Client: One glutamate, in a loop of the major apple allergen Mal d 1, is touched from several sides by a nanobody. I want to learn which changes to the nanobody suit that site. Here are the two chains, numbered sequentially.
Target, Mal d 1: MGVFTRTDEYTSPIPPDRLFKALVLDAHILIPELMPEAVKSIDTLEGDGRAGSIKKINFAEGIQLKSVINRVDEVDEENFVYAYTLVEGEPLVVEKLEYITYKAKFEAASDGGSKNRLVSNYYTKGDIVLKEEEIKAGREKALGMYRVVETYLLQNPDAYA
Starting nanobody: QVQLVESGGGLVQAGGSLRLSCTASGYTFFLYPMAWYRQAPGKERELVAAIWNVGFAIYADSVKGRFTISRDNTKNTVSLQMDSLKPEDTAVYYCNARHVNVRKRKSEHFWGQGTQVTVSS

Predicted structure:
Amino acid sequence: MGVFTRTDEYTSPIPPDRLFKALVLDAHILIPELMPEAVKSIDTLEGDGRAGSIKKINFAEGIQLKSVINRVDEVDEENFVYAYTLVEGEPLVVEKLEYITYKAKFEAASDGGSKNRLVSNYYTKGDIVLKEEEIKAGREKALGMYRVVETYLLQNPDAYA
Amino acid sequence: QVQLVESGGGLVQAGGSLRLSCTASGYTFFLYPMAWYRQAPGKERELVAAIWNVGFAIYADSVKGRFTISRDNTKNTVSLQMDSLKPEDTAVYYCNARHVNVRKRKSEHFWGQGTQVTVSS
Repeated sequence: MGVFTRTDEYTSPIPPDRLFKALVLDAHILIPELMPEAVKSIDTLEGDGRAGSIKKINFAEGIQLKSVINRVDEVDEENFVYAYTLVEGEPLVVEKLEYITYKAKFEAASDGGSKNRLVSNYYTKGDIVLKEEEIKAGREKALGMYRVVETYLLQNPDAYA
Repeated sequence: QVQLVESGGGLVQAGGSLRLSCTASGYTFFLYPMAWYRQAPGKERELVAAIWNVGFAIYADSVKGRFTISRDNTKNTVSLQMDSLKPEDTAVYYCNARHVNVRKRKSEHFWGQGTQVTVSS
């Protein structure tokens, strides 16, 4: 089993506490409301949403992917860290990967906004070599969802303030 | 109030292309997620593609790789470029704008009147 690591860094004018509340703590309400054409619901199947919880993301009908299952690994409200493992549902995980781990950290920037880092680890089955193109679509989708939420927060200054 | 007017529909042979356009008038076009839906006779209305103001787009599996949604916030237009058309793409295509009210957990949908696309074999 090999490991393929990618780090994505984003800046935002939104402070880290607002981003963390929207993207992590309240995501199960906010994401389906902002993007029902992509995400139908986010359900907690086991646990209370903290470490050890199992979450299911149900995608909208007619989308290639029906759902994914995530295990929550860490929720740190003090340092704005959210880590989770995608264990099921992603076609790449069915075919080439054992699982994918994600760790997001939201940090204050000097200009009053935030610097946000996402570390993704792709754990390959056997001796499979992962190609950049195979993960490109998922990374673009994650960035897109992040920017949709960011735009909402910019347009609604009172939200999660 | 948002008003949506579609254009660009018509008859085309299989393998051909069409470009649909939707012009929005109203208060806050750039705030709305925009989408194209379609409805074939005897079928439920279905999502074709959606696009958010930041340019993030999603596609139904049935059209992915063949259709491209785009928006121009300066002209208040959303477009659907439809390539490699198939007879099963025959439908009335509707432009949709959606206003999100997160506090009430509700969305309002605004619809155009629709434009017919017919793909002959």

Consultant: That glutamate is the target's E37. The binder's L47, A50, W52 and I58 lie against it, and R98 forms a salt bridge with it. Nearby, the binder's F56 rests on a target helix around K141, G144, M145 and V148. Every structure and every ranking here is computed; nothing has been measured. A variant that ranks better becomes the template for the next one; otherwise the template stays.

Client: Start with V54M in CDR2 and R98W in CDR3. What do the old residues do?

Consultant: V54 touches the target's R147. R98 hydrogen-bonds to the backbone of E33 and L34, lies against P36 and pairs with E37. The variant ranks far worse, so the template stays. The model finds no dependable pose, so new contacts can't be read. One plausible reason is that tryptophan has no positive charge to offer E37, though V54M may contribute.

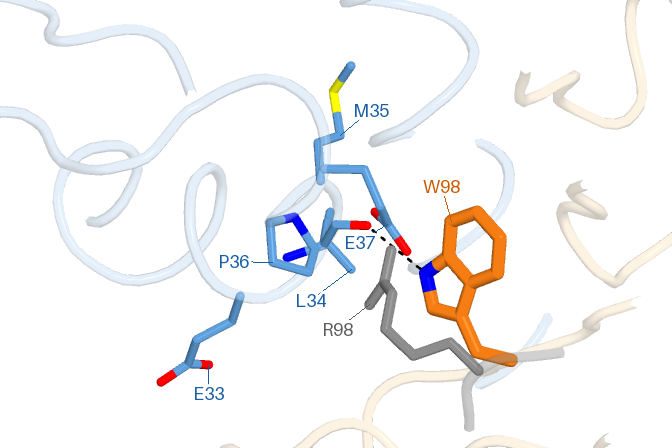
R98W in close-up, with the old side chain gray, the new one orange, and the target's E33, L34, M35, P36 and E37 blue. Here and below, any dashes link polar atoms that lie close in one sampled model; a bond that most other predictions lack is treated as absent in the text.

Client: Next, V54T with V102I. V102 is in CDR3, touching the target's L30 and Y152.

Consultant: This pair is predicted to be helpful and ranks better, so both swaps enter the template. T54 keeps the contact with R147. I102 reaches E33, L34 and Y152 but leaves L30, while F56 loses M35. With contacts both gained and lost, they don't clearly explain the gain, and neither swap can be credited alone.

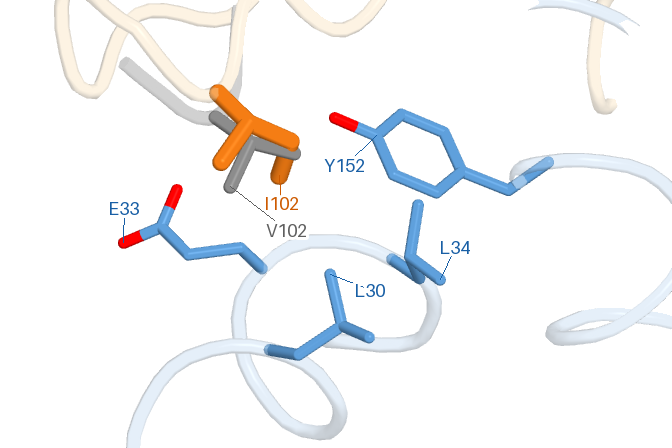
V102I in close-up, beside the target's L30, E33, L34 and Y152.

Client: What about F56I together with R98K? Lysine at least keeps the charge.

Consultant: F56 covers the helix at K141, G144, M145 and V148, and R98 still holds E37 and the backbone of E33 and L34. The variant ranks far worse and is dropped. Again no trustworthy pose emerges. Lysine has fewer hydrogen-bonding groups than arginine, which may matter here, but the loss of the ring at 56 is tangled up with it.

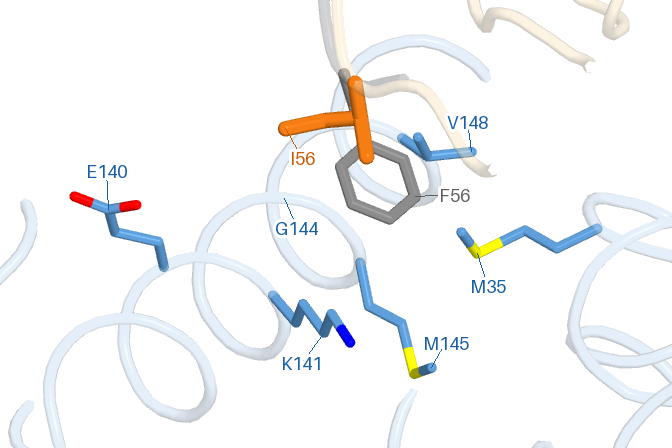
F56I in close-up, near the target's M35, E140, K141, G144, M145 and V148.

Client: And F56A with R98I, at the same two positions?

Consultant: The old contacts are the same as before. This variant is also predicted to be strongly harmful, and the template is unchanged. The pose is too uncertain to read. Alanine is much smaller than phenylalanine and isoleucine is uncharged, so either swap could plausibly weaken the modelled interface.

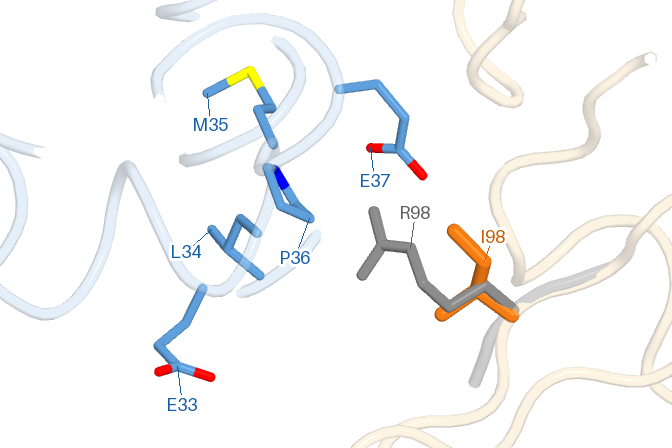
R98I laid onto the earlier design's pose, with the target's E33, L34, M35, P36 and E37.

Client: Now three swaps: P33V in CDR1, plus N101D and I102V in CDR3.

Consultant: P33 and N101 have no lasting contact with the target; I102 touches E33, L34 and Y152. The variant ranks better, and all three swaps are carried forward. V33 only grazes E37, D101 still makes no steady contact, and V102 meets L30, E33 and Y152. T54 now touches T151. These small shifts don't say which swap helps, or why.

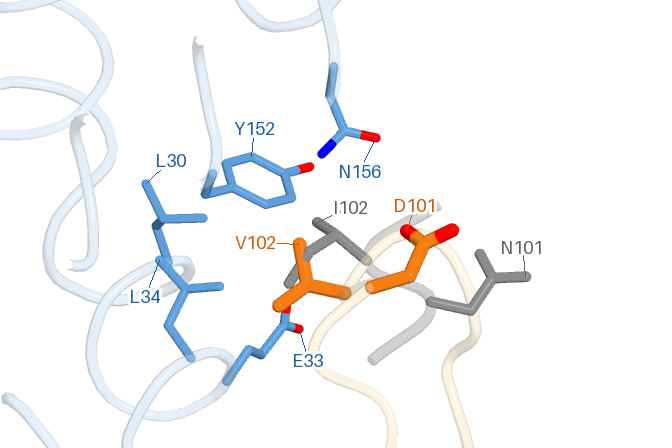
I102V and N101D in close-up, with the target's L30, E33, L34, Y152 and N156.

Client: Try L31I, F56I and R103K. Position 31 is in CDR1 and 103 in CDR3.

Consultant: L31 brushes Q155, R103 brushes N156, and F56 spans its usual stretch of helix. The variant ranks far worse, so the template stands. This time there is a pose to read: I56 keeps only G144, I31 still brushes Q155, and K103 has no steady contact. T54 trades T151 for V148, and D61 now also touches G62. Isoleucine's smaller, ringless side chain may cover the helix poorly, though the trio can't be separated.

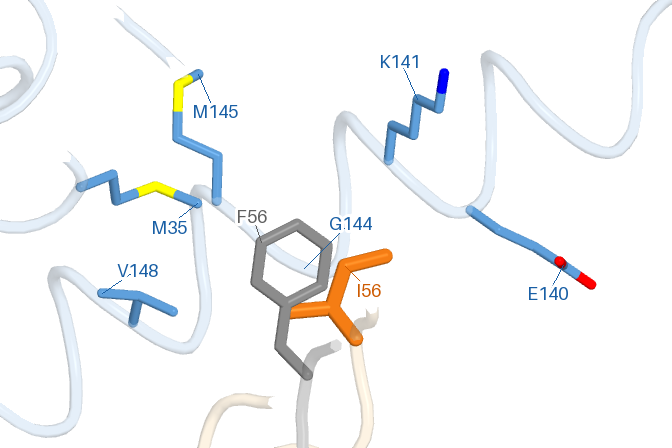
F56I in close-up, with the target's M35, E140, K141, G144, M145 and V148.

Client: What if three CDR3 residues change at once: R98L, V100G and R103V?

Consultant: R98 bonds to the backbone of L34, touches P36 and pairs with E37. V100 grazes L34, and R103 grazes N156. The trio is predicted to be strongly harmful and is set aside, with no reliable pose. Two positive charges disappear near an acidic patch, a likely but unproven cause.

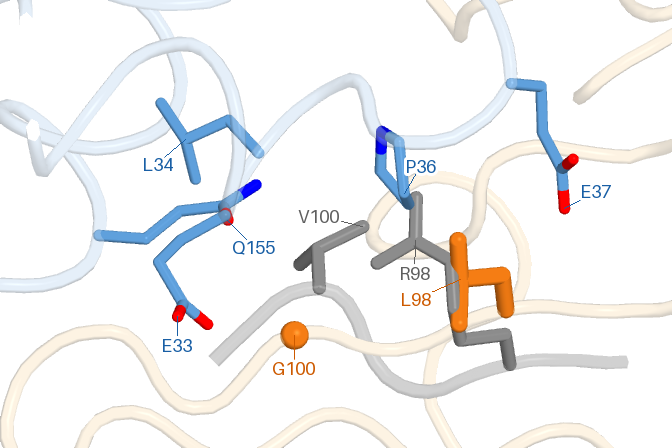
R98L and V100G in close-up, with the target's E33, L34, P36, E37 and Q155.

Client: I58Y with R98K, then. I58 is in CDR2.

Consultant: I58 lies against E37 and A38, close to where R98 pairs with E37. The variant ranks far worse; the template is kept. No firm pose is available to show where Y58 goes. Tyrosine is bulkier and more polar than isoleucine, and lysine bonds less richly than arginine, so both swaps remain suspects.

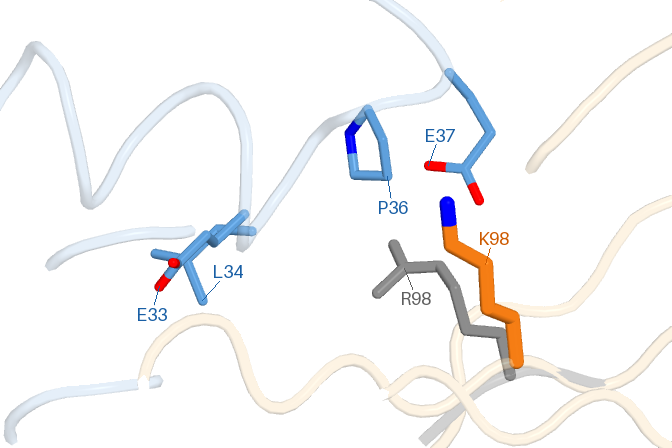
R98K laid onto the earlier design's pose, with the target's E33, L34, P36 and E37.

Client: Consider T54R and F56L, both in CDR2.

Consultant: T54 touches T151, and F56 covers K141, G144, M145 and V148. The pair is predicted to be harmless: it ranks about level with the template, which stays. R54 pairs with E150 but sits near the like-charged R147, so attraction and repulsion may offset each other. L56 keeps K141 and G144 only. Elsewhere, N53 gains a hydrogen bond to T151 and V102 loses Y152.

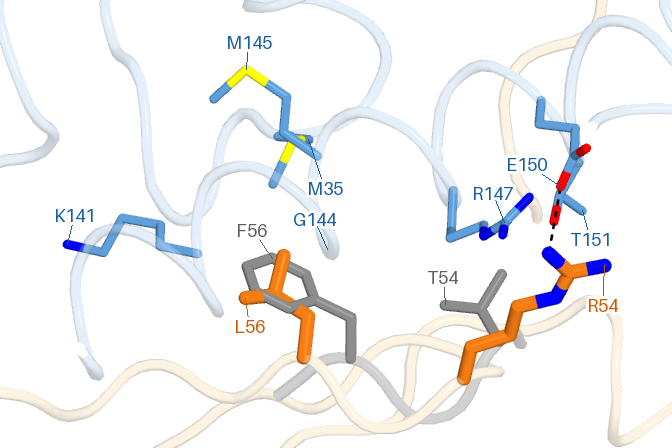
F56L and T54R in close-up, with the target's M35, K141, G144, M145, R147, E150 and T151.

Client: How does F56T with V102K fare?

Consultant: F56 has the same helix contacts, while V102 touches L30, E33 and Y152. This variant ranks worse and isn't adopted. T56 hydrogen-bonds to the backbone of G144 and touches V148, but K141 and M145 are lost. K102 keeps only E33. Threonine is smaller and more polar than phenylalanine, which may cost more than the new bond returns; K102 could share the blame.

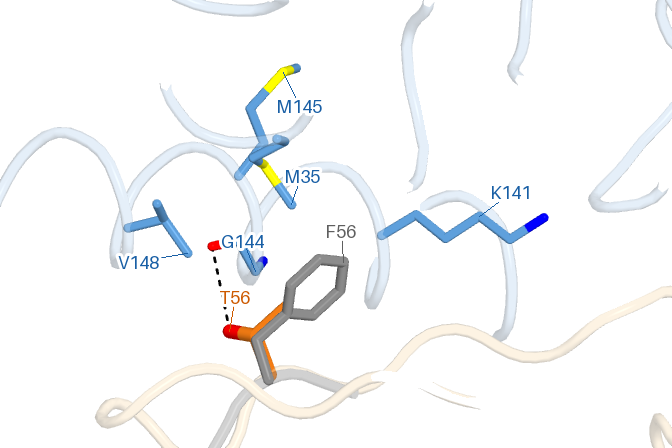
F56T in close-up, with the target's M35, K141, G144, M145 and V148.

Client: And N53H with V102Y?

Consultant: N53 barely meets T151 and Q155; V102 touches L30, E33 and Y152. The variant is predicted to be harmful and ranks worse, leaving the template as it was. H53 does hydrogen-bond to T151, but T54 loses that residue. F56 gains M35 while losing M145 and V148, and Y102 keeps only Y152. The bulkier side chains may disturb their neighbors, with no way to tell which matters more.

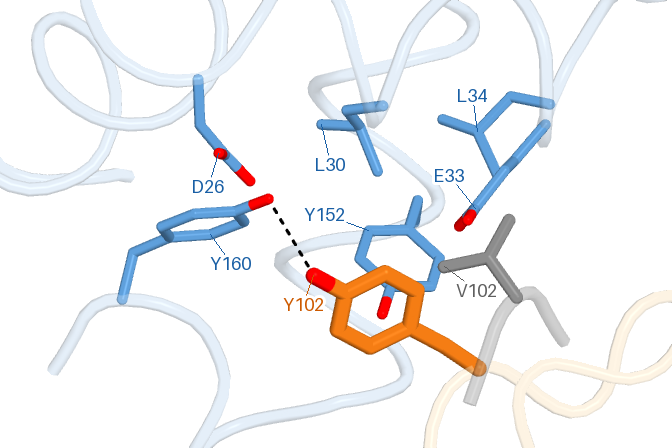
V102Y in close-up, with the target's D26, L30, E33, L34, Y152 and Y160.

Client: Take A50S, F56W and R98K together.

Consultant: A50 lies against E37, F56 against the helix, and R98 against P36 while pairing with E37. The variant ranks far worse and goes no further. Without a dependable pose, W56 can't be judged on its contacts. R98K is again present, so this result doesn't show that a larger aromatic ring fails by itself.

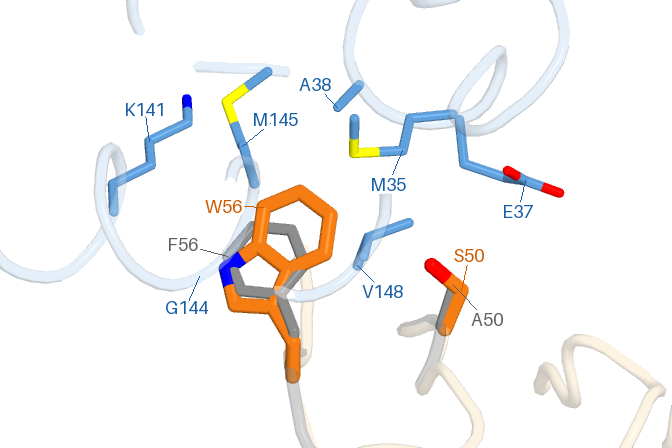
F56W and A50S laid onto the earlier design's pose, with the target's M35, E37, A38, K141, G144, M145 and V148.

Client: W52I with F56T touches the middle of CDR2. What happens?

Consultant: W52 hydrogen-bonds to the backbone of L34 and covers M35, E37 and V148, next to F56's patch. The pair is predicted to be strongly harmful, and the template holds. The pose is unreliable. Isoleucine can't make a side-chain hydrogen bond and is smaller than tryptophan, a probable loss, with F56T as a second candidate.

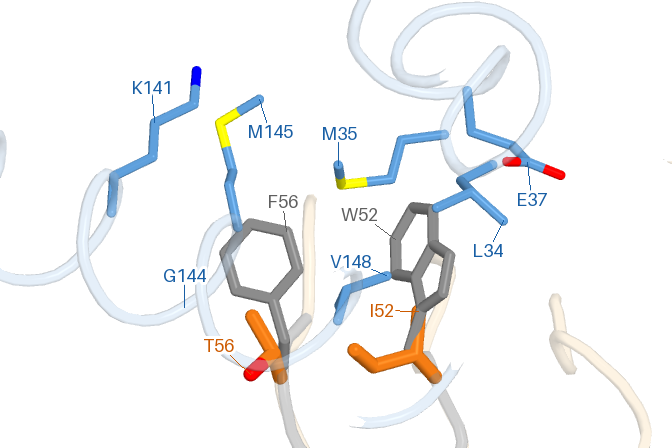
W52I and F56T laid onto the earlier design's pose, with the target's L34, M35, E37, K141, G144, M145 and V148.

Client: A50E with F56T?

Consultant: Small A50 touches E37, and F56 holds its helix contacts. The variant ranks far worse, so neither swap is kept. No pose can be trusted. An acid at 50 would bring negative charge toward the target's own E37, so repulsion is a fair inference, though F56T came along too.

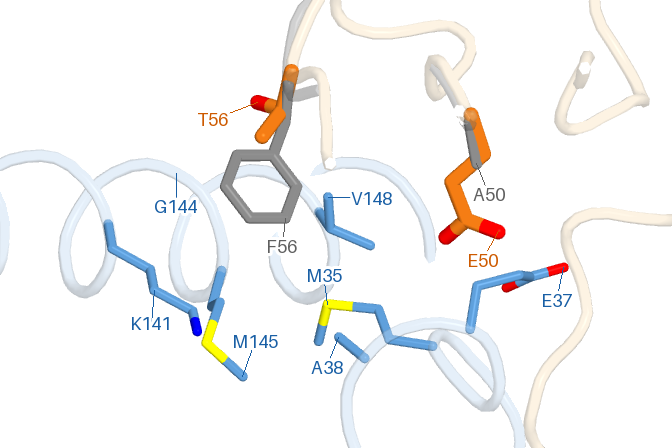
A50E and F56T laid onto the earlier design's pose, with the target's M35, E37, A38, K141, G144, M145 and V148.

Client: Next come T54I, F56Y and R98Y.

Consultant: T54 touches T151, F56 the helix, and R98 the L34 backbone, P36 and E37. This trio ranks far worse and is discarded, again with no settled pose. Tyrosine at 98 can't supply the positive charge that faces E37. Whether Y56 or I54 would be tolerated alone stays open.

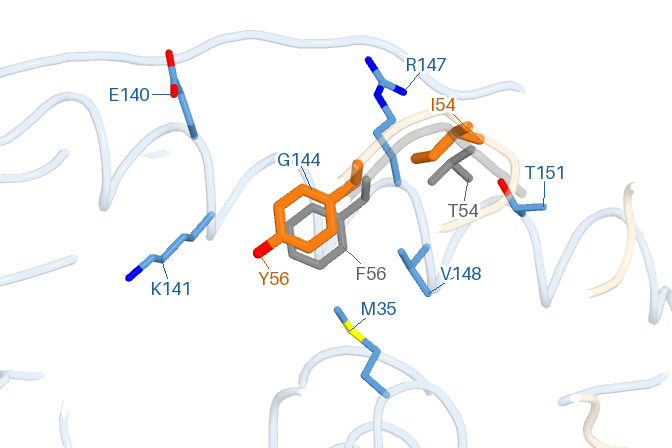
F56Y and T54I in close-up, with the target's M35, E140, K141, G144, R147, V148 and T151.

Client: Y32L in CDR1 with V102S in CDR3?

Consultant: Y32 has no steady target contact; V102 touches L30, E33 and Y152. The variant is predicted to be helpful and ranks better, so both swaps join the template. Yet neither L32 nor S102 makes a steady contact. Direct contacts at these positions don't explain the gain.

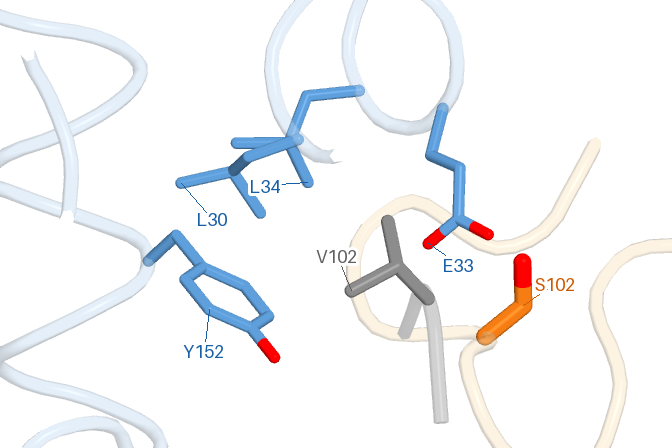
V102S in close-up, with the target's L30, E33, L34 and Y152.

Client: Then F56H with R103Q.

Consultant: In the current template R103 forms salt bridges with D26 and E33 and hydrogen-bonds to Y160, while F56 covers its four helix residues. The variant ranks worse, and the template remains. H56 keeps G144 and V148; Q103 merely grazes L30 and Y152. Losing the positive charge between two acids is a likely cause, but the more polar H56 may also hurt.

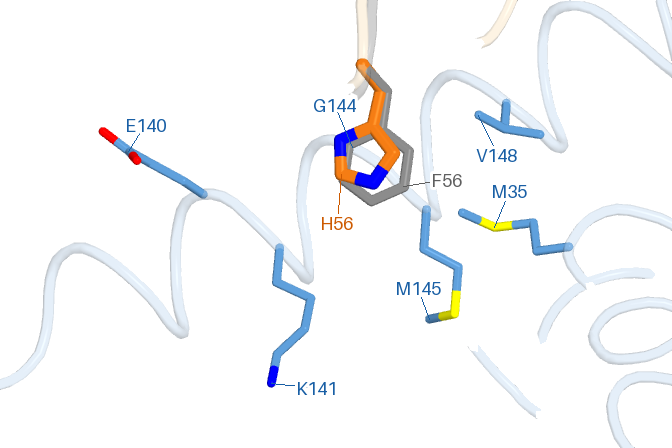
F56H in close-up, with the target's M35, E140, K141, G144, M145 and V148.

Client: So which design stands at the end?

Consultant: The template carrying Y32L, P33V, V54T, N101D and V102S, which ranks far better than the start.
Final nanobody: QVQLVESGGGLVQAGGSLRLSCTASGYTFFLLVMAWYRQAPGKERELVAAIWNTGFAIYADSVKGRFTISRDNTKNTVSLQMDSLKPEDTAVYYCNARHVDSRKRKSEHFWGQGTQVTVSS

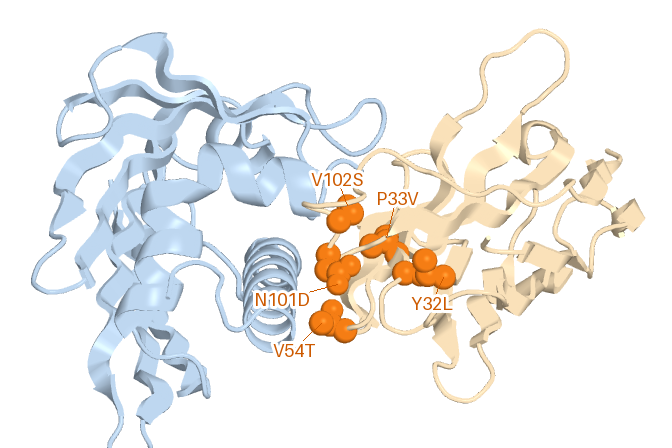
The whole final complex, with the target pale blue, the nanobody pale orange, and the side chains that differ from the start shown as orange spheres.

Client: What does this target want from a binder?

Consultant: The predictions favor arginine at 98, for E37, P36 and the backbone of L34. Every replacement there ranks far worse, lysine included, though always alongside other swaps. They also favor W52 over L34, M35, E37 and V148, with small A50 and nonpolar I58 beside E37; each was changed only in company.

At 56, phenylalanine suits the helix from K141 to V148. Leucine is tolerated alongside T54R, while the smaller or more polar choices appear only in variants that rank worse. Larger aromatics remain untested on their own. At 54, threonine serves well, and arginine is no clear gain.

Position 103 favors arginine facing D26, E33 and Y160, again with some doubt. Position 102 needn't grip the target: serine sits in the best design, while lysine and tyrosine appear in variants that rank worse.

What to avoid, on present evidence, is giving up the positive charge near E37, adding an acid beside it, or trimming the side chains that cover the helix. Predicted gains can also come from positions with little direct contact, so contacts alone are an incomplete guide.